The target is a DUF3806 domain-containing protein from Chryseobacterium.

Target sequence: MKEKINKLEADFNESLKAALHNIDPEKIDEILDNRDSSTFSDAWMKAYHVIEEKVTDDETEDTITQIRKEIFVSIFKLTGSSELSSYISDDFGLISSYYIHDIENSWVSNLLFTDLNHQIPQGELLKTDKTIKELVVSK

Starting antibody Fv, numbered sequentially along each chain: VH: QVQLVQSGAEVKKPGASVKVSCKAFGYNFKGSDMHWVRQAPGQGLEWVGWIRPSEIWKNYAQKFQGRVTMTRDTSISTAYMELSRLRSDDTAVYYCARKQLQQRHLEIWGQGTMVTVSS VL: DIQMTQSPSSVSASVGDRVTIACRASESFGRSLNWYQQRPGKAPQLLIYAASKLHSGVPSRFSGSGSGTDFTLTINSLQPEDFATYYCQQAFLFYETFGGGTKLEIK

In silico complex, binder last:
């Protein structure tokens, strides 16, 4: 569990660095606007409501919390945007909760796939037939 | 019915501390950031800071660094703001406000807690 | 920190009037600007986010525009319930900043 989450963090960070390298501030505003759209926001919140009451043990919770903090700081250093940093850190939290609780969801699979393929999720996601579990272990 | 319910009014002397509570209802407390905003009588809104209840992460406005501490107790879905070394210009209504995940705004506000600092 | 300046600080208007409130930032930060309404003795309530997007349940007589440093809240055909104080707010970087407020009073 913990080893797989740490590996997922490494893959996530590598992909995000590629996606955000030398990013134009105007592009950051575009990403934020697209994530605020009802289509994206409603889908994200619908996925969140599935796992919002799931209970995670303290050790795993501490691990995820530390990783989300590290992701936030990394994105902030690359972009200067606390809003984008929060959104992407929250993506990791959502995906990790699905993985930890062994719950599958095709929209969350596409969210993770997009994150792992050098793109910031902001509208239509890259599509995959792979499960969250398959995406986490496939690397 | 998402709501935030704050502790009652406080009267303090200069040099004392105050701890305001904010209890969340109707949503997963760990899934949102809690902000604190104050308003002195007849004045505008002033942001104090925020805390992420599912994490130990906090950030305070520079003018409050060293005097404010934001904490939470996730077992009772309650956030706290403690302000120390009070002075008369800390007299204000103190609000808690939730920033829902994947939003850039303060959607739900508590009713406010009046803190009066007087000799 | 980004400083937010609202103008006017107060305005008197009649029911049915159109009112425009301005918010200016000391630095450009895109469109991450929100507008709040506060009635006397009440907590603030969100009206508009991301400069121009109406929050759920907000009447269409409210509109927002702008980007960069200059932002505007417009209220068309004022209603009795619109007499309140209005605040802009930016949420960029690690800090959030409110404007000084604009009090809208009945003439």
């Amino acid at each position: 569990m913990k080893e797989k989450i740490n590996k997922l963090e490494a893959d996530f960070n590598e992909s995000l660095k590629a996606a955000l390298h030398n990013i134009d501030p105007e592009k950051i505003d575009e990403i934020l606007d697209n994530r605020d759209s009802s289509t994206f926001s409603d889908a994200w919140m619908k996925a969140y409501h599935v796992i919002e009451e799931k209970v995670t043990d303290d050790e795993t919770e501490d691990t995820i919390t530390q990783i989300r903090k590290e992701i936030f700081v990394s994105i902030f250093k690359l972009t200067g945007s606390s809003e984008l940093s929060s959104y992407i850190s929250d993506d990791f939290g959502l995906i990790s909760s699905y993985y930890i609780h062994d719950i599958e969801n095709s929209w969350v699979s596409n969210l993770l796939f997009t994150d792992l393929n050098h793109q910031i999720p902001q509208g239509e996601l890259l599509k995959t037939d792979k499960t969250i579990k398959e995406l986490v272990v496939s690397k | 019915q998402v709501q935030l319910v704050q502790s009652g009014a406080e009267v303090k002397k200069p040099g004392a501390s105050v701890k305001v509570s904010c209890k969340a209802f109707g949503y997963n407390f760990k899934g949102s950031d809690m902000h604190w905003v104050r308003q002195a009588p007849g004045q505008g809104l002033e942001w104090v800071g925020w805390i992420r209840p599912s994490e130990i992460w906090k950030n305070y406005a520079q003018k409050f660094q060293g005097r404010v501490t934001m904490t939470r107790d996730t077992s009772i879905s309650t956030a706290y703001m403690e302000l120390s070394r009070l002075r008369s210009d800390d007299t204000a209504v103190y609000y808690c406000a939730r920033k829902q995940l994947q939003q850039r705004h303060l959607e739900i506000w508590g009713q406010g807690t009046m803190v009066t600092v007087s000799s | 920190d980004i400083q937010m300046t609202q103008s006017p600080s107060s305005v008197s208007a009649s029911v049915g009037d159109r009112v425009t409130i301005a918010c200016r930032a000391s630095e450009s930060f895109g469109r991450s600007l929100n507008w709040y309404q506060q009635r006397p003795g009440k907590a603030p309530q969100l009206l508009i986010y991301a400069a121009s997007k109406l929050h759920s349940g907000v009447p269409s007589r409210f509109s927002g525009s702008g980007s960069g440093t200059d932002f505007t809240l417009t209220i068309n055909s004022l209603q009795p319930e619109d007499f309140a104080t209005y605040y802009c707010q930016q949420a960029f970087l690690f800090y959030e900043t409110f404007g000084g407020g604009t009090k809208l009073e009945i003439k």

All structures and shifts in binding described here come from computation, not from measurement.

The first step applies VL L93I in CDR-L3, and binding to the target is predicted to be maintained. The leucine has no steady contact with the target, and the isoleucine only grazes target S82. Exchanging these similar hydrophobic side chains appears to matter little, and the starting design remains the current lead.

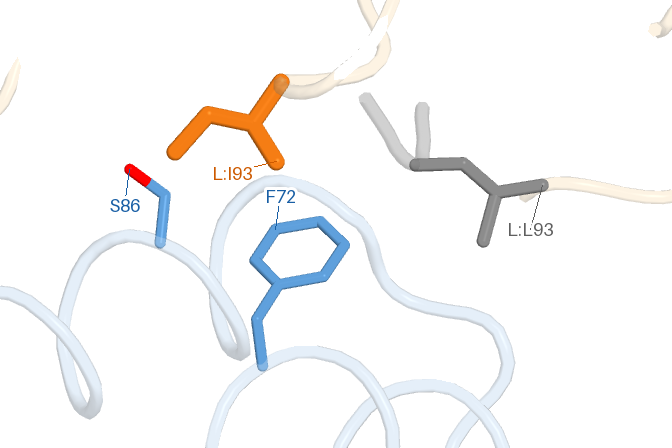
VL L93I is shown near target F72 and S86, with the earlier binder overlaid on the new pose, the old side chain in gray, the new one in orange and target residues in blue. Only one of the repeated predictions is pictured each time, with dashes for its possible hydrogen bonds; the text follows the consensus of the predictions, so the two can differ.

Relative to the current lead, VH Q102M in CDR-H3 is expected to bind worse. The glutamine hydrogen-bonds to target R35, rests against W44 and Y87, and makes a backbone hydrogen bond with Y87. Methionine has a similar length but no amide, so lost polar bonding is a plausible cause, although the variant cannot be placed reliably on the target. The change is dropped.

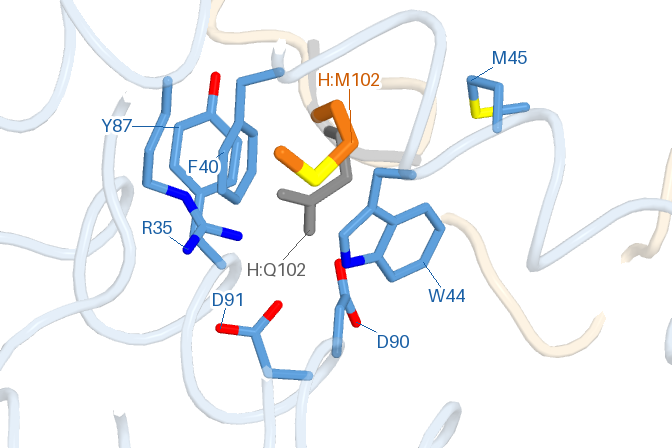
VH Q102M is shown with target R35, W44, M45 and Y87.

The next step compares VH Q102L with the current lead, and the computed binding is worse. Leucine could in principle suit the aromatic target residues W44 and Y87, but it cannot replace the hydrogen bond to R35. The modelled complex is too uncertain to confirm this explanation, and glutamine stays.

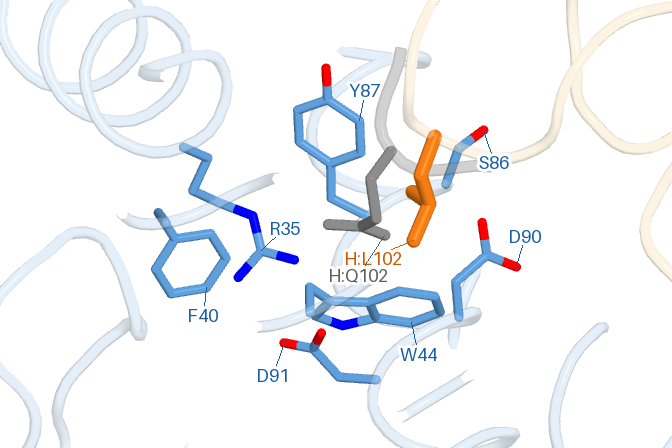
VH Q102L appears among target R35, W44, Y87 and D90.

VH Q102Y may render the binder less potent than the current lead, according to the prediction. No dependable binding geometry emerges. Tyrosine can form hydrogen bonds, but its large, rigid ring probably cannot present a polar group where the glutamine amide meets target R35. The change is not kept.

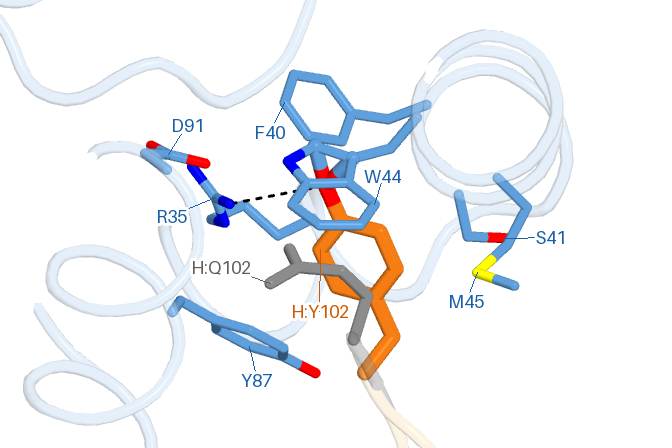
VH Q102Y is drawn with target R35, F40, W44 and Y87.

VH Q102D is predicted to be strongly unfavorable for binding and is discarded. Its contacts are again unresolved. Aspartate might seem a natural partner for target R35, but it is shorter than glutamine, has no side-chain hydrogen-bond donor and would bring negative charge near target D90 and D91. Any of these could contribute to the large loss.

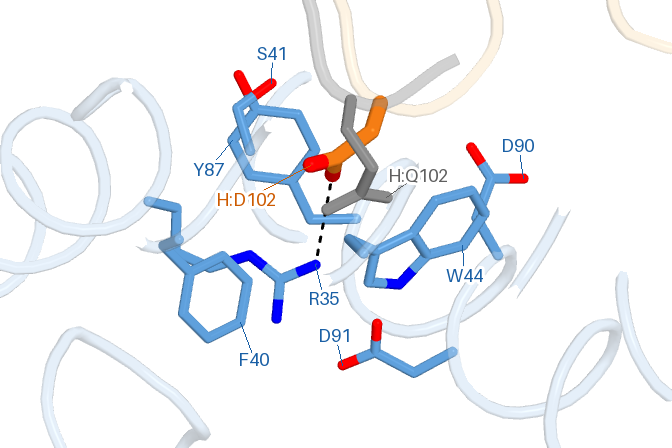
VH Q102D is shown alongside target R35, W44, D90 and D91.

With VH D33Y applied in CDR-H1, predicted binding is greatly enhanced. The aspartate makes no consistent target contact, whereas the tyrosine hydrogen-bonds to target S86. Elsewhere, VL R31 gains a backbone hydrogen bond with target D29, and VL F92 settles against target G80 and S81. The longer side chain likely spans a gap, and removing a negative charge near target D90 may also help. This variant becomes the current lead.

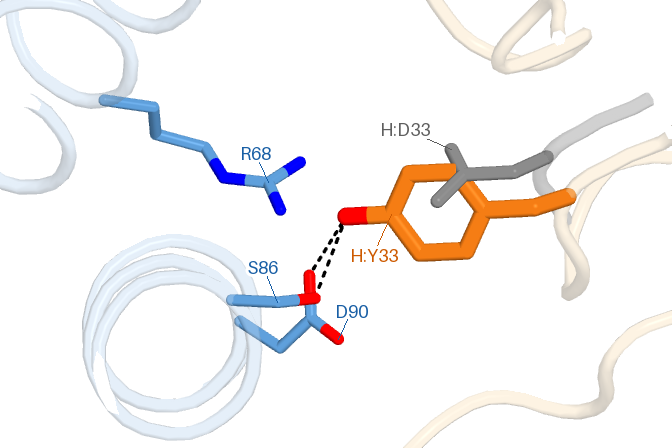
VH D33Y is shown with target R68, S86 and D90.

Relative to this new lead, VL G30K in CDR-L1 is expected to bind worse. The glycine lies at the edge of contact with target D29, and the lysine merely brushes P25, D29 and S81 without forming a salt bridge. Neighboring VL R31 loses its packing and backbone hydrogen bond with target D29, and VL F92 comes away from target G80. The small, flexible glycine may let the loop position these residues, and it is retained.

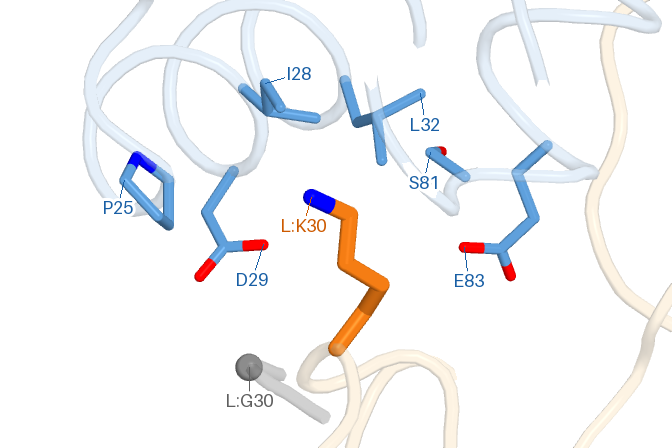
VL G30K appears near target P25, D29 and S81.

For VH R104P in CDR-H3, computed binding is far worse than for the current lead. The arginine forms salt bridges with target D33 and D36 and lies against L32, E83 and Y87, while proline keeps only the packing with E83. The backbone hydrogen bond from VL R31 to target D29 also disappears, as does the contact of VL F92 with target G80. This acidic patch apparently suits a long, positive side chain, and proline may distort the loop as well. The change is rejected.

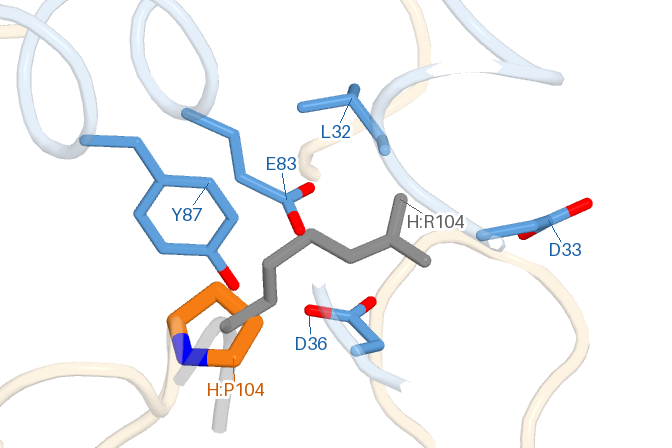
VH R104P is drawn with target L32, D33, D36, E83 and Y87.

VL A91T in CDR-L3 is predicted to render the binder far more potent than the current lead. The alanine only skims target S82 and E83. Threonine fits against E83, hydrogen-bonds to it and adds a backbone hydrogen bond with S82, while VL L93 gains packing with target F76. A small side chain bearing a hydroxyl seems well matched to the nearby carboxylate. The change joins VH D33Y in the current lead.

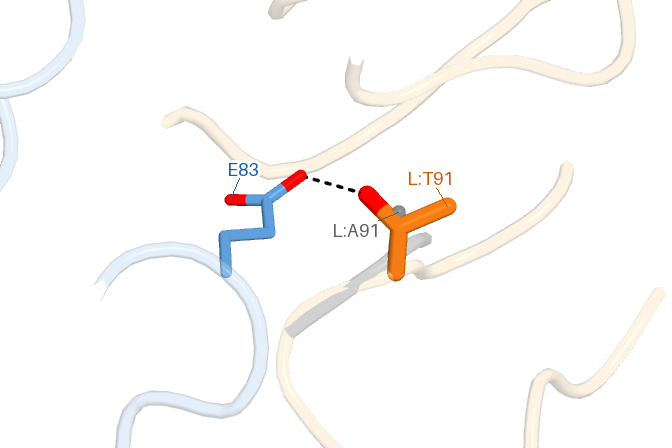
VL A91T is shown beside target E83.

VH E55D in CDR-H2 is modelled as unfavorable for binding. The glutamate lies against target T65 and R68 and forms a salt bridge with R68, whereas aspartate retains only the T65 contact. VH W57 also loses its packing with target R68, and VH Q102 loses a hydrogen bond to target D90 that is present in the current lead. Since the charge is unchanged, shorter reach is the likely cause. Glutamate stays.

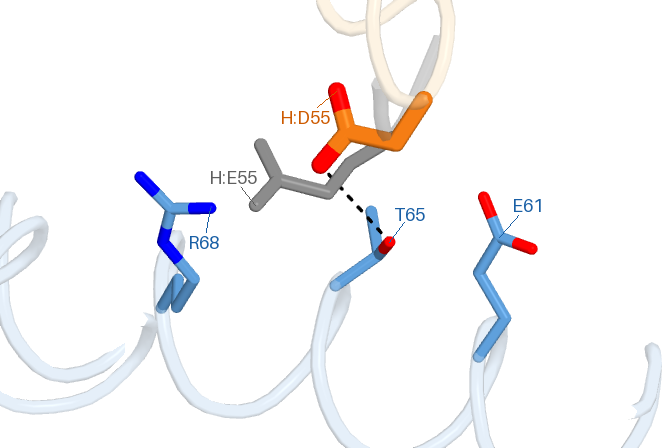
VH E55D appears with target E61, T65 and R68.

With VH Q103K applied in CDR-H3, binding is expected to be maintained. The glutamine has only marginal contact with target Y87, and the lysine instead hydrogen-bonds to target S41. The new bond brings no evident benefit, perhaps because ordering a flexible side chain and displacing water offset it. The current lead is unchanged.

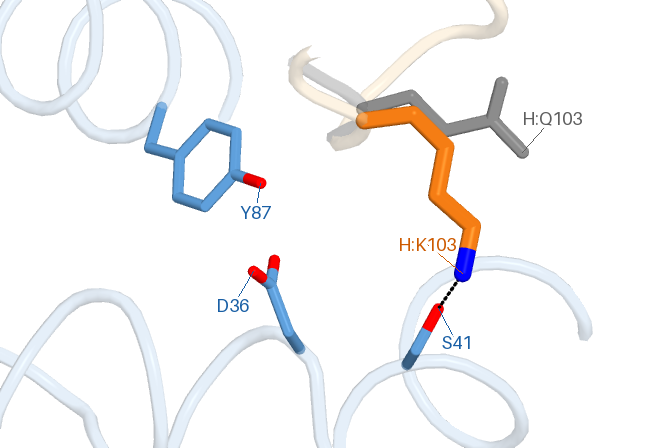
VH Q103K is drawn near target D36, S41 and Y87.

Relative to the current lead, VH N28S in CDR-H1 is predicted to bind worse. The asparagine rests on target E52 and hydrogen-bonds to E53, while serine hydrogen-bonds to E52 alone. Hydrogen bonds appear between VH Y33 and target R68, between VH E55 and target T65 and, through the backbone, between VH K30 and target Y48, but the bond from VH Q102 to target D90 is lost. These mixed shifts do not clearly explain the result. The change is dropped.

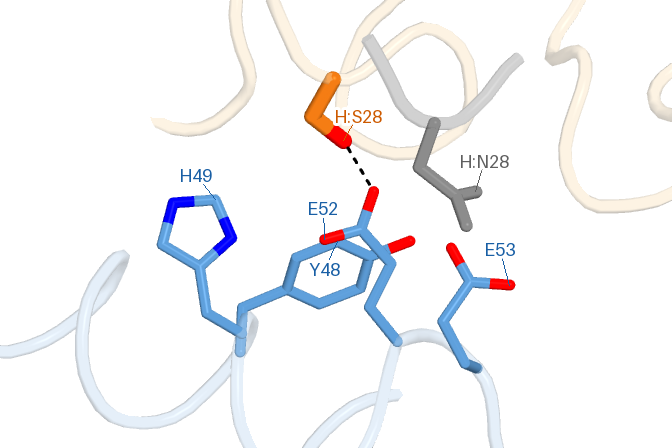
VH N28S is shown with target Y48, H49, E52 and E53.

The next step compares VH E55T with the current lead, and the computed binding is worse. Like aspartate, threonine keeps the contact with target T65 but gives up the packing and salt bridge with R68. VH W57 again separates from target R68, and VH Q102 from target D90. Together, the two substitutions suggest that this position needs an acidic side chain long enough to reach the arginine. Glutamate is kept.

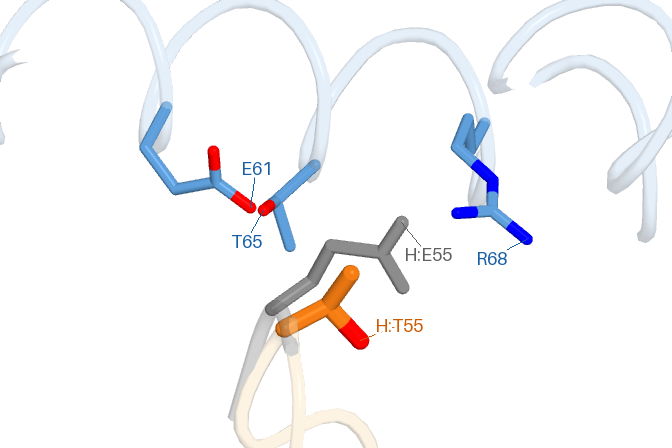
VH E55T is drawn alongside target E61, T65 and R68.

VH Q102I is expected to render the binder less potent than the current lead. Isoleucine nestles among target S41, W44, M45, Y87 and D90 and makes backbone hydrogen bonds with Y87 and D90, but the side-chain hydrogen bonds to R35 and D90 are gone. Broader packing apparently does not compensate for a well-placed amide, a reading consistent with the earlier substitutions here. The change is not carried forward.

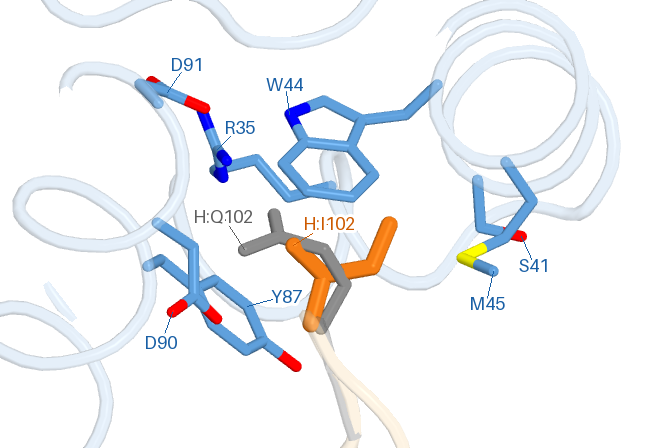
VH Q102I appears among target R35, S41, W44, M45, Y87 and D90.

VL F94Y in CDR-L3 has essentially no predicted effect on binding. Both rings lie against target F76, and the added hydroxyl finds no partner on the target. The aromatic contact seems equally well served by either residue, and the current lead keeps phenylalanine.

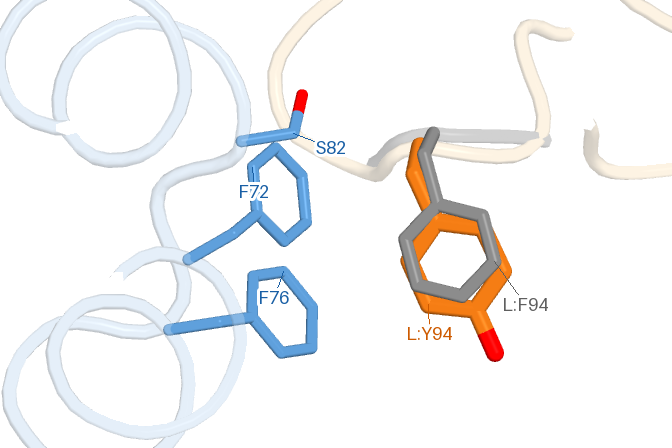
VL F94Y is shown with target F72, F76 and S82.

The best design overall carries VH D33Y and VL A91T. It is predicted to bind far better than the starting Fv, and its interface is modelled with confidence.

Final sequence: VH: QVQLVQSGAEVKKPGASVKVSCKAFGYNFKGSYMHWVRQAPGQGLEWVGWIRPSEIWKNYAQKFQGRVTMTRDTSISTAYMELSRLRSDDTAVYYCARKQLQQRHLEIWGQGTMVTVSS VL: DIQMTQSPSSVSASVGDRVTIACRASESFGRSLNWYQQRPGKAPQLLIYAASKLHSGVPSRFSGSGSGTDFTLTINSLQPEDFATYYCQQTFLFYETFGGGTKLEIK

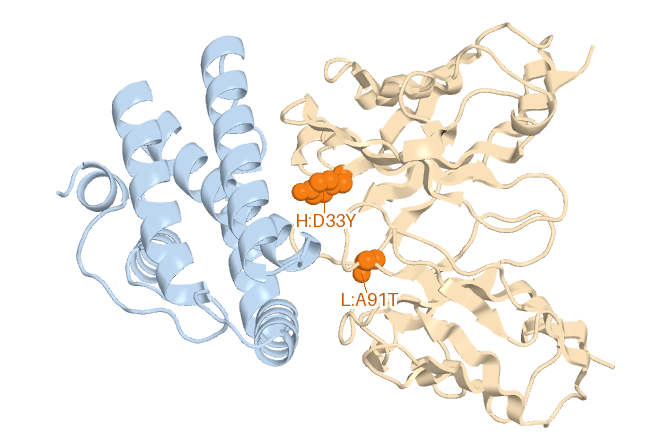
The whole final complex is shown with the target in pale blue, the binder in pale orange and the side chains changed by VH D33Y and VL A91T as orange spheres.

The predictions favor a binder that meets this target's polar groups with side chains of matching length and chemistry. The gains come from tyrosine at VH 33, reaching target S86, and threonine at VL 91, engaging target S82 and E83. They build on arginine at VH 104 for target D33 and D36, glutamate at VH 55 for target R68, and glutamine at VH 102 for target R35 and D90.

Hydrophobic support comes from VH W57 against target R68, K69 and F72, and from VH L101 against target W44 and Y48, while VL R31 and VL K53 add salt bridges at the acidic patch, although no step varies these residues. VL 93, VL 94 and VH 103 tolerate the substitutions tried. The predictions argue against shortening VH E55 or VH N28, placing lysine at VL 30 or proline at VH 104, and trading the amide of VH Q102 for a hydrophobic, aromatic or acidic group.